The starting design is a 90-residue minibinder with four helices, modelled against a ketosteroid isomerase-like protein from Propionibacteriales. Its first helix lies across a patch of target strands and helix, while the other three gather around a largely hydrophobic helical stretch near the target's C-terminus.

The target sequence: MTSTPDLHTAAQAFVAEAERMTNQRDVDGIRDVFAEDGHQVAVLDGILIESRGIDEIHSAWRTMCAFMERRAMFVEKSLVAADRTTIVNEWTGTVAGRRSARGIEVWRRGEDGRVVDQRLYGFLDPRPESSPVAGLRMLASHPLTALALARARRNP

The starting binder: LSNLEFFVRLSETRDKSDDEVFALLDRRSKGLSPSEQASYDVFMHVHAKIYLGYDDPSDGIDVDNLTDDQEAKLVEGAKIVNRLEVMPDN

In silico complex, binder last:
Amino acid sequence: MTSTPDLHTAAQAFVAEAERMTNQRDVDGIRDVFAEDGHQVAVLDGILIESRGIDEIHSAWRTMCAFMERRAMFVEKSLVAADRTTIVNEWTGTVAGRRSARGIEVWRRGEDGRVVDQRLYGFLDPRPESSPVAGLRMLASHPLTALALARARRNP
Amino acid sequence: LSNLEFFVRLSETRDKSDDEVFALLDRRSKGLSPSEQASYDVFMHVHAKIYLGYDDPSDGIDVDNLTDDQEAKLVEGAKIVNRLEVMPDN
Repeated sequence: MTSTPDLHTAAQAFVAEAERMTNQRDVDGIRDVFAEDGHQVAVLDGILIESRGIDEIHSAWRTMCAFMERRAMFVEKSLVAADRTTIVNEWTGTVAGRRSARGIEVWRRGEDGRVVDQRLYGFLDPRPESSPVAGLRMLASHPLTALALARARRNP
Repeated sequence: LSNLEFFVRLSETRDKSDDEVFALLDRRSKGLSPSEQASYDVFMHVHAKIYLGYDDPSDGIDVDNLTDDQEAKLVEGAKIVNRLEVMPDN
């Protein structure tokens, strides 16, 4: 019988620590998570935020922690899958008291256990109410696409 | 303006009521150049026709058949509205 690391238990501990760091705004703790040449890409509400290297990741994380504190954002993270190099978790959460935030994170780790690549896909407001301002933001974000959709609805 | 700062600013405006957002855009639009104002106006008219049900045929805008100039103004107006919505308060 050979000793084998318990991947599931280690992955759950990783996800639990990521949850703690988020909810406790552990700005400096991120430096223990990522490799020095780590790469992070987040797509949040359709906006792409990319950071290369630990200093950019730390700076972006500081900004996000300040934002999450101002907005009273809190998350629950759940392990979905893990193998030797990859951990996938889902998360749900509240923003300003409203439980609507959700997403997924893919973490790829090197041999030392540090994250070399992380992808975050999330929505803080995945289903905004239909409103004049929701229409304005859709038209402002993708004016020709929004126009084409409006024309299709008007001329089925 | 970095994508992170744009995200933060936009997310903060999503707590405002519709009336507050339109009032904010109206106040900030007063600083636009005449060229920018023309584009902003095309955008706001198209928005009103698509999403508000206000159809004033005297404005010369037919959503189903925009001129090339109106389409260019719509695209430029979208950029202006994005900028105005996320301007810092300080």

Nothing here has been tested at the bench: the structures and all effects on binding are computed predictions. Each variant is built on the current lead, the best design so far, and compared with it.

## V8T

Binder V8, in helix 1, rests against target F67. Is V8T good or bad for binding? Neither, by prediction, so the starting design remains the current lead. Threonine keeps the contact, probably because it shares valine's branched shape.

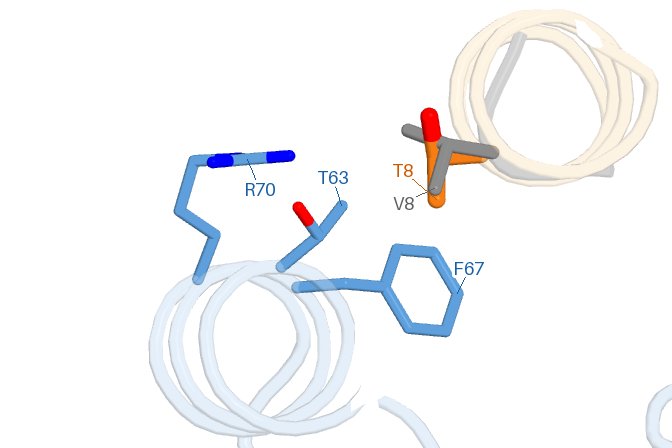
V8T beside target T63, F67 and R70, with the old side chain gray, the new one orange and target residues blue. These views use one predicted model apiece and draw its polar contacts as dashes; the text goes by what most predictions agree on, which may be fewer bonds.

## F7L

In helix 1, F7 nestles among target L44, I47, I49, M64, F67 and L124. Is F7L likely to hurt the interaction? No, predicted binding stays about the same. Leucine reaches only target L44, I47 and L124, which apparently suffices.

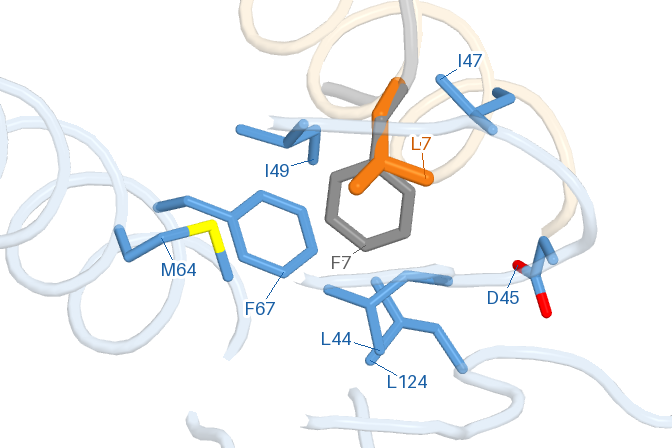
F7L among target L44, I47, I49, M64, F67 and L124.

## V8Y/L52F/D64L

V8 touches target F67, L52 in helix 3 touches target P132, and loop residue D64 makes a salt bridge to target R154 and a hydrogen bond to N155. Does the design bind better with V8Y/L52F/D64L? No, it is predicted to bind worse.

Y8 adds a hydrogen bond to target R70, F52 keeps its contact, and L64 lies against target R151 and R154. Losing aspartate's polar bonds may be the cost, though no replacement is isolated.

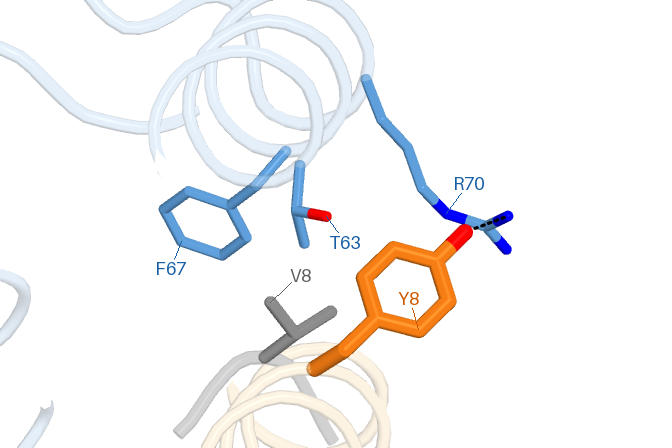
V8Y beside target T63, F67 and R70.

## V46W/V81K

V46 in helix 3 meets target L139, and V81 in helix 4 meets target L136. True or false: V46W/V81K weakens binding? True, in the model.

W46 extends to target A146 and L147, K81 stays against target L136, and the binder's loop loses hydrogen bonds to target R151 and N155. Either tryptophan's bulk or a charge beside leucine could be responsible.

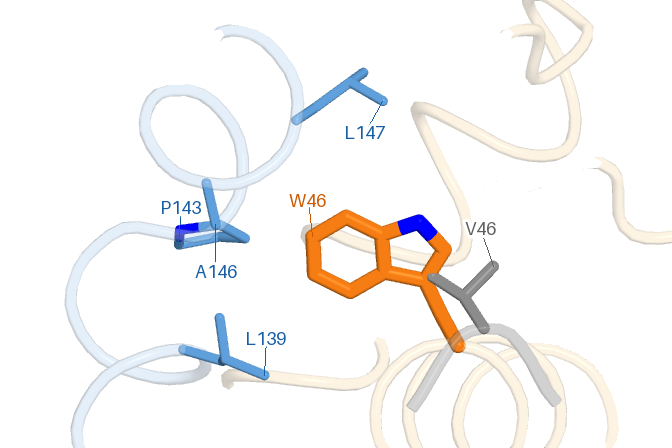
V46W with target L139, P143, A146 and L147.

## F22M/A78D

F22 in helix 2 covers target P132, V133 and L136, while A78 in helix 4 faces target A140 and P143. Is F22M/A78D good or bad for binding? Bad, the prediction says.

M22 retains only target L136, and D78 brings a charge to alanine's nonpolar site. Both plausibly hurt.

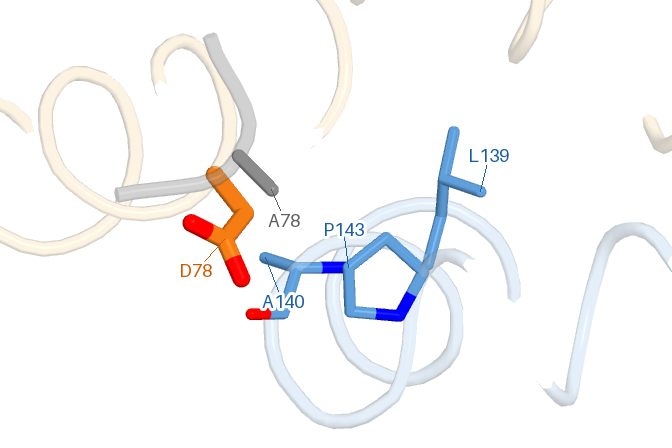
A78D facing target L139, A140 and P143.

## N3A/D18H

N3 in helix 1 touches target I47 and hydrogen-bonds to the backbone of L48; D18 in helix 2 touches target V133. Would N3A/D18H harm the interaction? Yes, it is expected to.

A3 touches target I49 instead, and H18 spreads over target S131, P132 and V133. The lost hydrogen bond or the lost negative charge may matter.

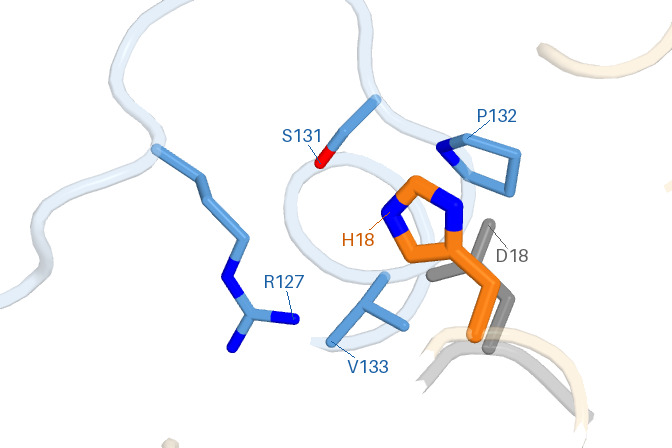
D18H near target R127, S131, P132 and V133.

## L25F/Y51F

L25 in helix 2 leans on target L136, and Y51 in helix 3 on target G135. Does L25F/Y51F improve binding? No, it is modelled as about the same. Both phenylalanines keep those partners, suggesting that the tyrosine hydroxyl adds little.

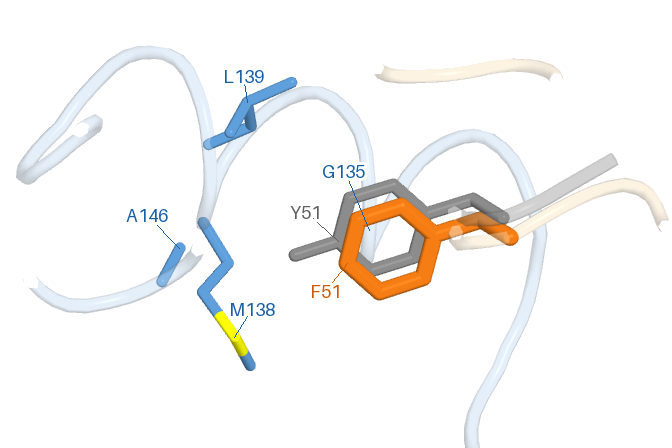
Y51F with target G135, M138, L139 and A146.

## Y51T/L74I/V81F

Y51 contacts target G135; in helix 4, L74 contacts target L139 and P143, and V81 target L136. True or false: Y51T/L74I/V81F makes a weaker binder? False; predicted binding hardly moves.

T51 keeps its contact, I74 switches to target L147, and F81 adds target R137 and A140. Binder N82 loses its hold on target A140, so gains and losses may cancel.

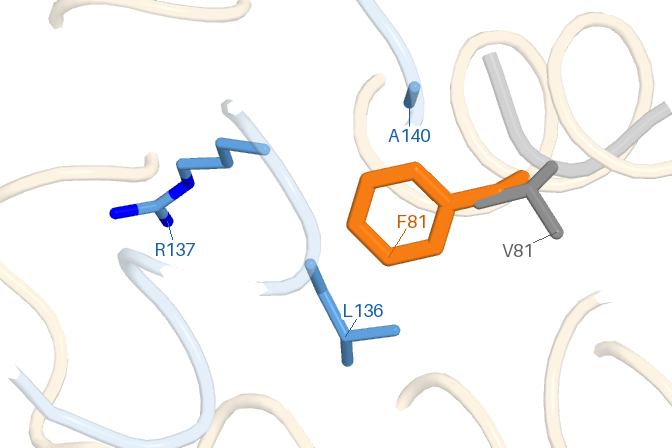
V81F beside target L136, R137 and A140.

## N3Q/N82K

N3 and helix 4's N82 hydrogen-bond to the target backbone at L48 and A140, respectively. Is N3Q/N82K good or bad for binding? Neither, as computed. Both bonds disappear, while Q3 still touches target I47 and K82 target A140. The bonds look dispensable, which casts some suspicion on D18H in the earlier pair.

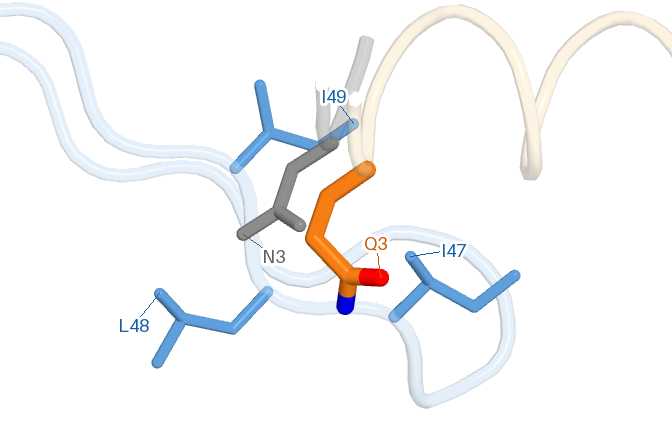
N3Q alongside target I47, L48 and I49.

## H47F/V63I/A78S

H47 in helix 3 hydrogen-bonds to the target backbone at P132 and L136. Loop residue V63 contacts target R151 and R154, and A78 faces target A140 and P143. Is H47F/V63I/A78S likely to hurt? No, the modelled interaction is about as strong.

F47 lies over target P132, G135 and L136, perhaps making up in packing for the missing hydrogen bonds. I63 and S78 keep their predecessors' contacts.

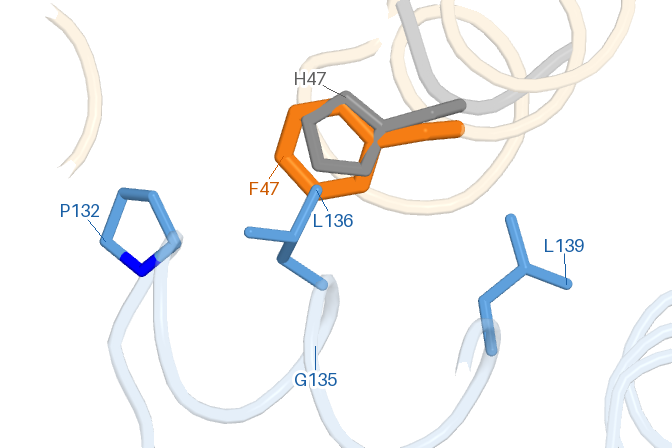
H47F against target P132, G135, L136 and L139.

## F7L/L25Y/L74E

F7 sits in the hydrophobic patch around target I47, L25 touches target L136, and L74 touches target L139 and P143. Does the design bind better with F7L/L25Y/L74E? No, predicted binding is worse, and the starting design still leads.

L7 again reaches less of its patch, Y25 keeps its partner, and E74 lies against target P143 and L147. Since F7L alone is tolerated, glutamate in nonpolar surroundings is a reasonable suspect, though Y25 may contribute.

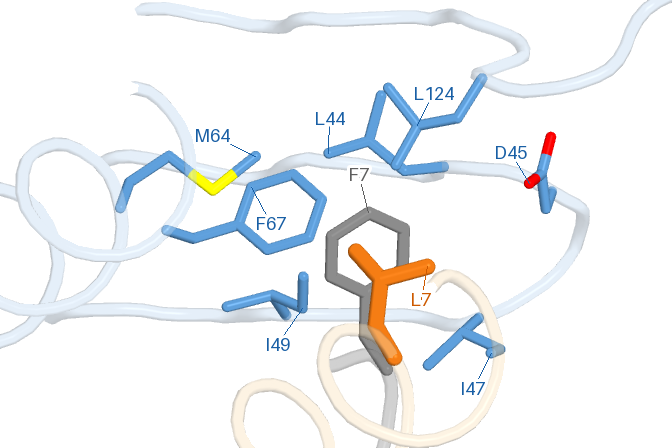
F7L amid target L44, I47, M64, F67 and L124.

## R14Y/H47F/E71L

R14, ending helix 1, forms a salt bridge with target D45 but sits against the like-charged R137. H47 bonds to the target backbone at P132 and L136, and E71 in helix 4 touches target L144. True or false: R14Y/H47F/E71L weakens binding? False; predicted binding is far stronger, and this becomes the current lead.

Y14 hydrogen-bonds to target D45 and settles against L124, D125 and P126, while binder K16 gains a backbone hydrogen bond to target R127. F47 covers target P132, G135 and L136, and L71 keeps target L144. Relieving charge repulsion while adding packing at position 14 is a plausible explanation, although R14Y is never tested alone.

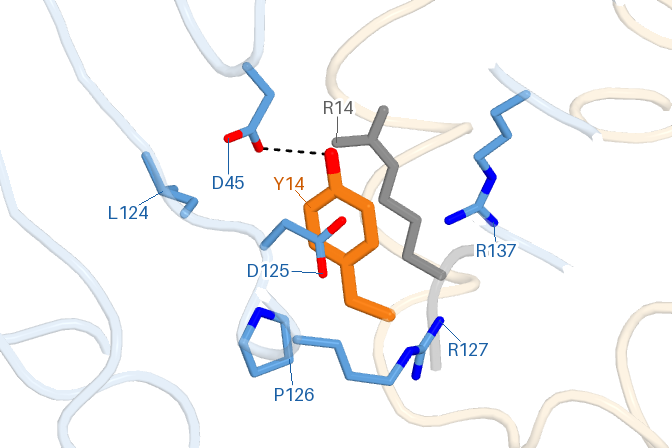
R14Y among target D45, L124, D125, P126, R127 and R137.

## F7M/D64S

F7 now contacts target L44, D45, I47, M64, F67 and L124, and D64 bonds to target R154 and N155. Is F7M/D64S good or bad for binding? Bad, by a large predicted margin.

M7 holds only target L44 and I47, S64 has no lasting contact, and the binder shifts on the target. Loosening two distant anchors together may explain the drop.

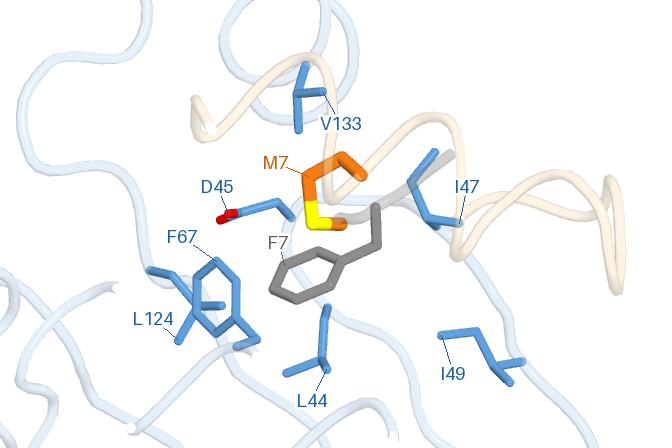
F7M with target L44, D45, I47, F67 and L124.

## L71E

L71 rests on target L144. Would restoring glutamate with L71E hurt the interaction? No, it is predicted to help, and the current lead now carries just R14Y/H47F.

E71 still touches target L144. Elsewhere, binder T13 gains a backbone hydrogen bond to target R127, and binder E12 loses its salt bridge to target R70. The local contacts do not explain the improvement.

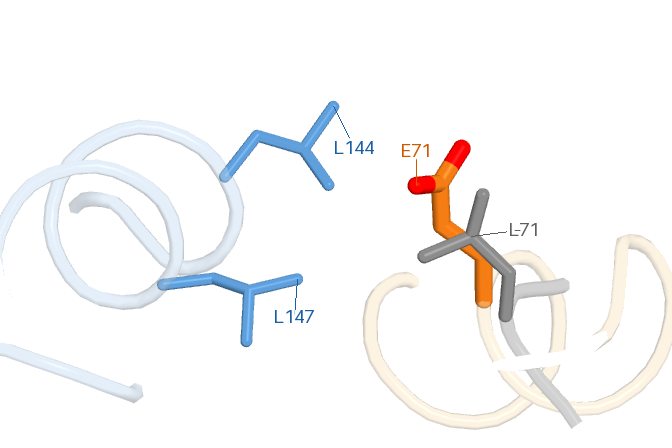
L71E beside target L144 and L147.

## D18G

In this lead, D18 forms a salt bridge with target R127, hydrogen-bonds to S131 and touches V133. Does D18G improve binding? No, computed binding is worse. Glycine only grazes target V133; it probably suffers from losing those polar bonds, and may also loosen helix 2.

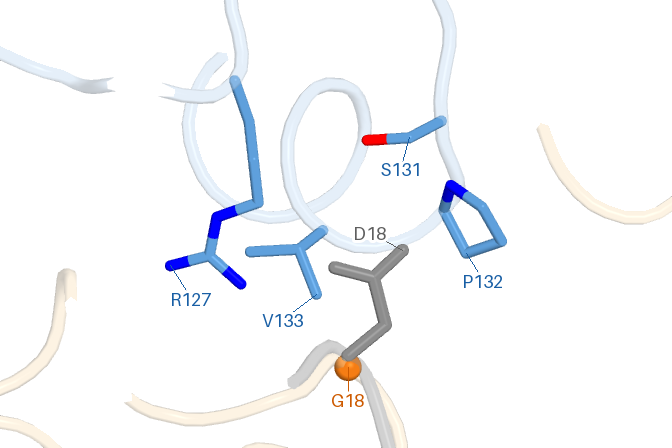
D18G near target R127, S131, P132 and V133.

## L10M/E12K/D18Y

In helix 1, L10 contacts target R137 and E12 brushes target R70 and R71. D18 holds target R127, S131 and V133. True or false: L10M/E12K/D18Y makes a weaker binder? True, far weaker by prediction.

M10 just reaches target I47, and K12 finds no stable partner. Y18 trades the polar bonds for packing on target P132 and V133, where binder V21 and F22 lose contacts. Crowding, and removing acids near target arginines, are likely contributors.

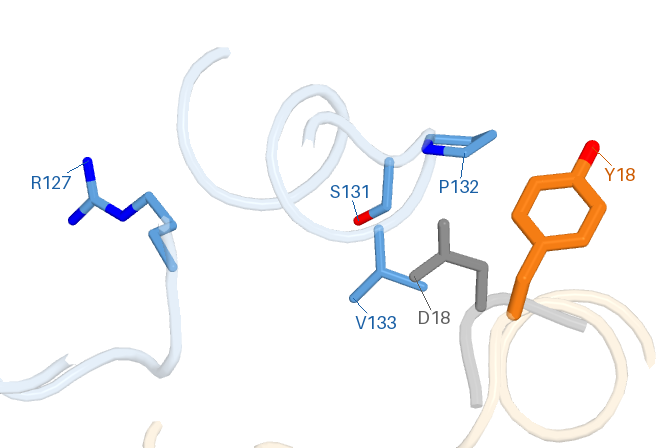
D18Y with target R127, S131, P132 and V133.

## L10F

L10 lies against target R137. Is L10F good or bad for binding? Bad, according to the model. F10 adds contact with target I47, but binder Y14 no longer packs against target D45, so the larger ring may disturb its neighbour.

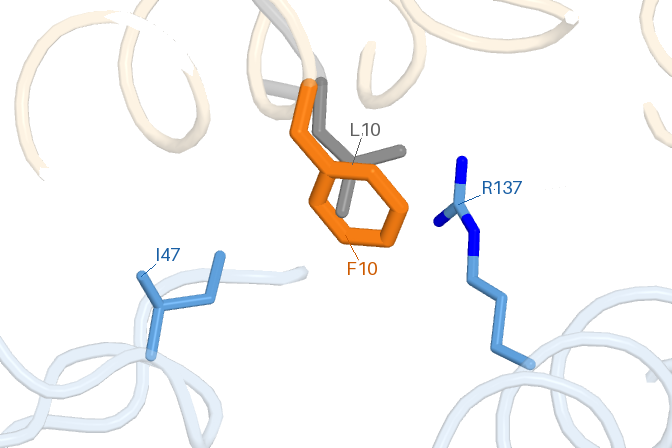
L10F with target I47 and R137.

## H45K/E85L

H45 in helix 3 has no consistent target contact, while E85 in helix 4 forms a salt bridge with target R137. Is H45K/E85L likely to hurt? No, it is predicted to help, and it becomes the current lead.

K45 also lacks a regular partner, L85 only skims target R137, and binder L25 regains target L136. These contacts do not readily explain the gain, and neither replacement can be credited alone.

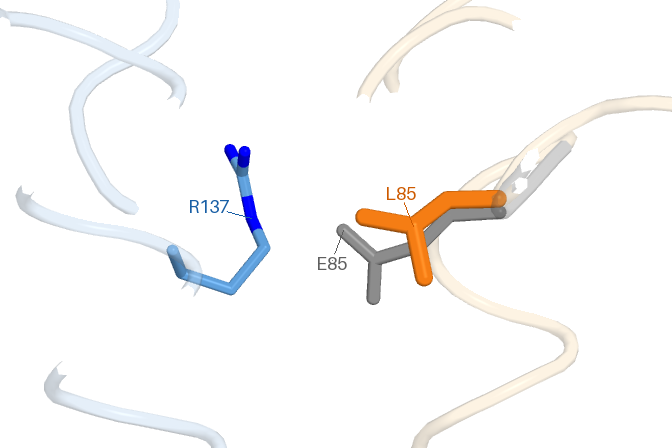
E85L beside target R137.

## What this target wants

The best design overall carries R14Y/H45K/H47F/E85L and is predicted to bind far better than the start, with a confidently modelled interface.

Its sequence: LSNLEFFVRLSETYDKSDDEVFALLDRRSKGLSPSEQASYDVFMKVFAKIYLGYDDPSDGIDVDNLTDDQEAKLVEGAKIVNRLLVMPDN

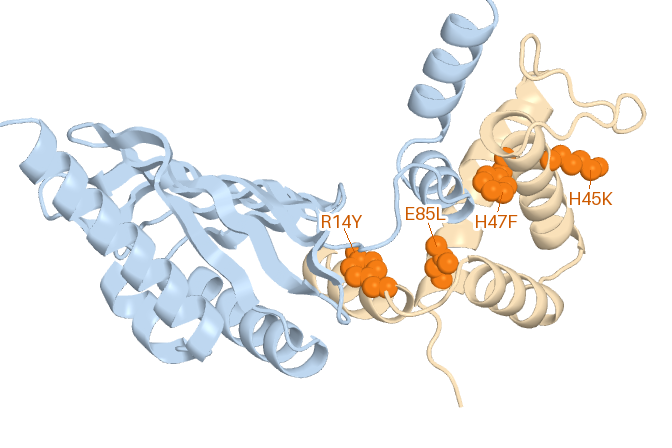
The final complex, with the target pale blue, the binder pale orange and side chains that differ from the start as orange spheres.

The predictions favor hydrophobic coverage of two surfaces. Binder L4, F6 and F7 cover the region around target I47, M64 and F67. Binder F22, F43, F47, I50, L74, A78 and V81 cover the stretch from target P132 to A150. Several uncharged replacements are tolerated, including leucine at binder position 7 and threonine at 8.

Around these surfaces, the predictions favor tyrosine at binder position 14, together with phenylalanine at 47, along with leucine at 10 and aspartate at 18, facing target R127. Glutamate beats leucine at binder position 71. Binder D64, paired with target R154, looks worth keeping, although it is only changed alongside other residues.

The predictions disfavor removing D18, enlarging L10 to phenylalanine and, judging from combined replacements, placing charges at binder positions 74, 78 or 81. They do not reward every salt bridge: the best design gives up those at binder positions 14 and 85 while keeping acids opposite target R70, R71, R127 and R154.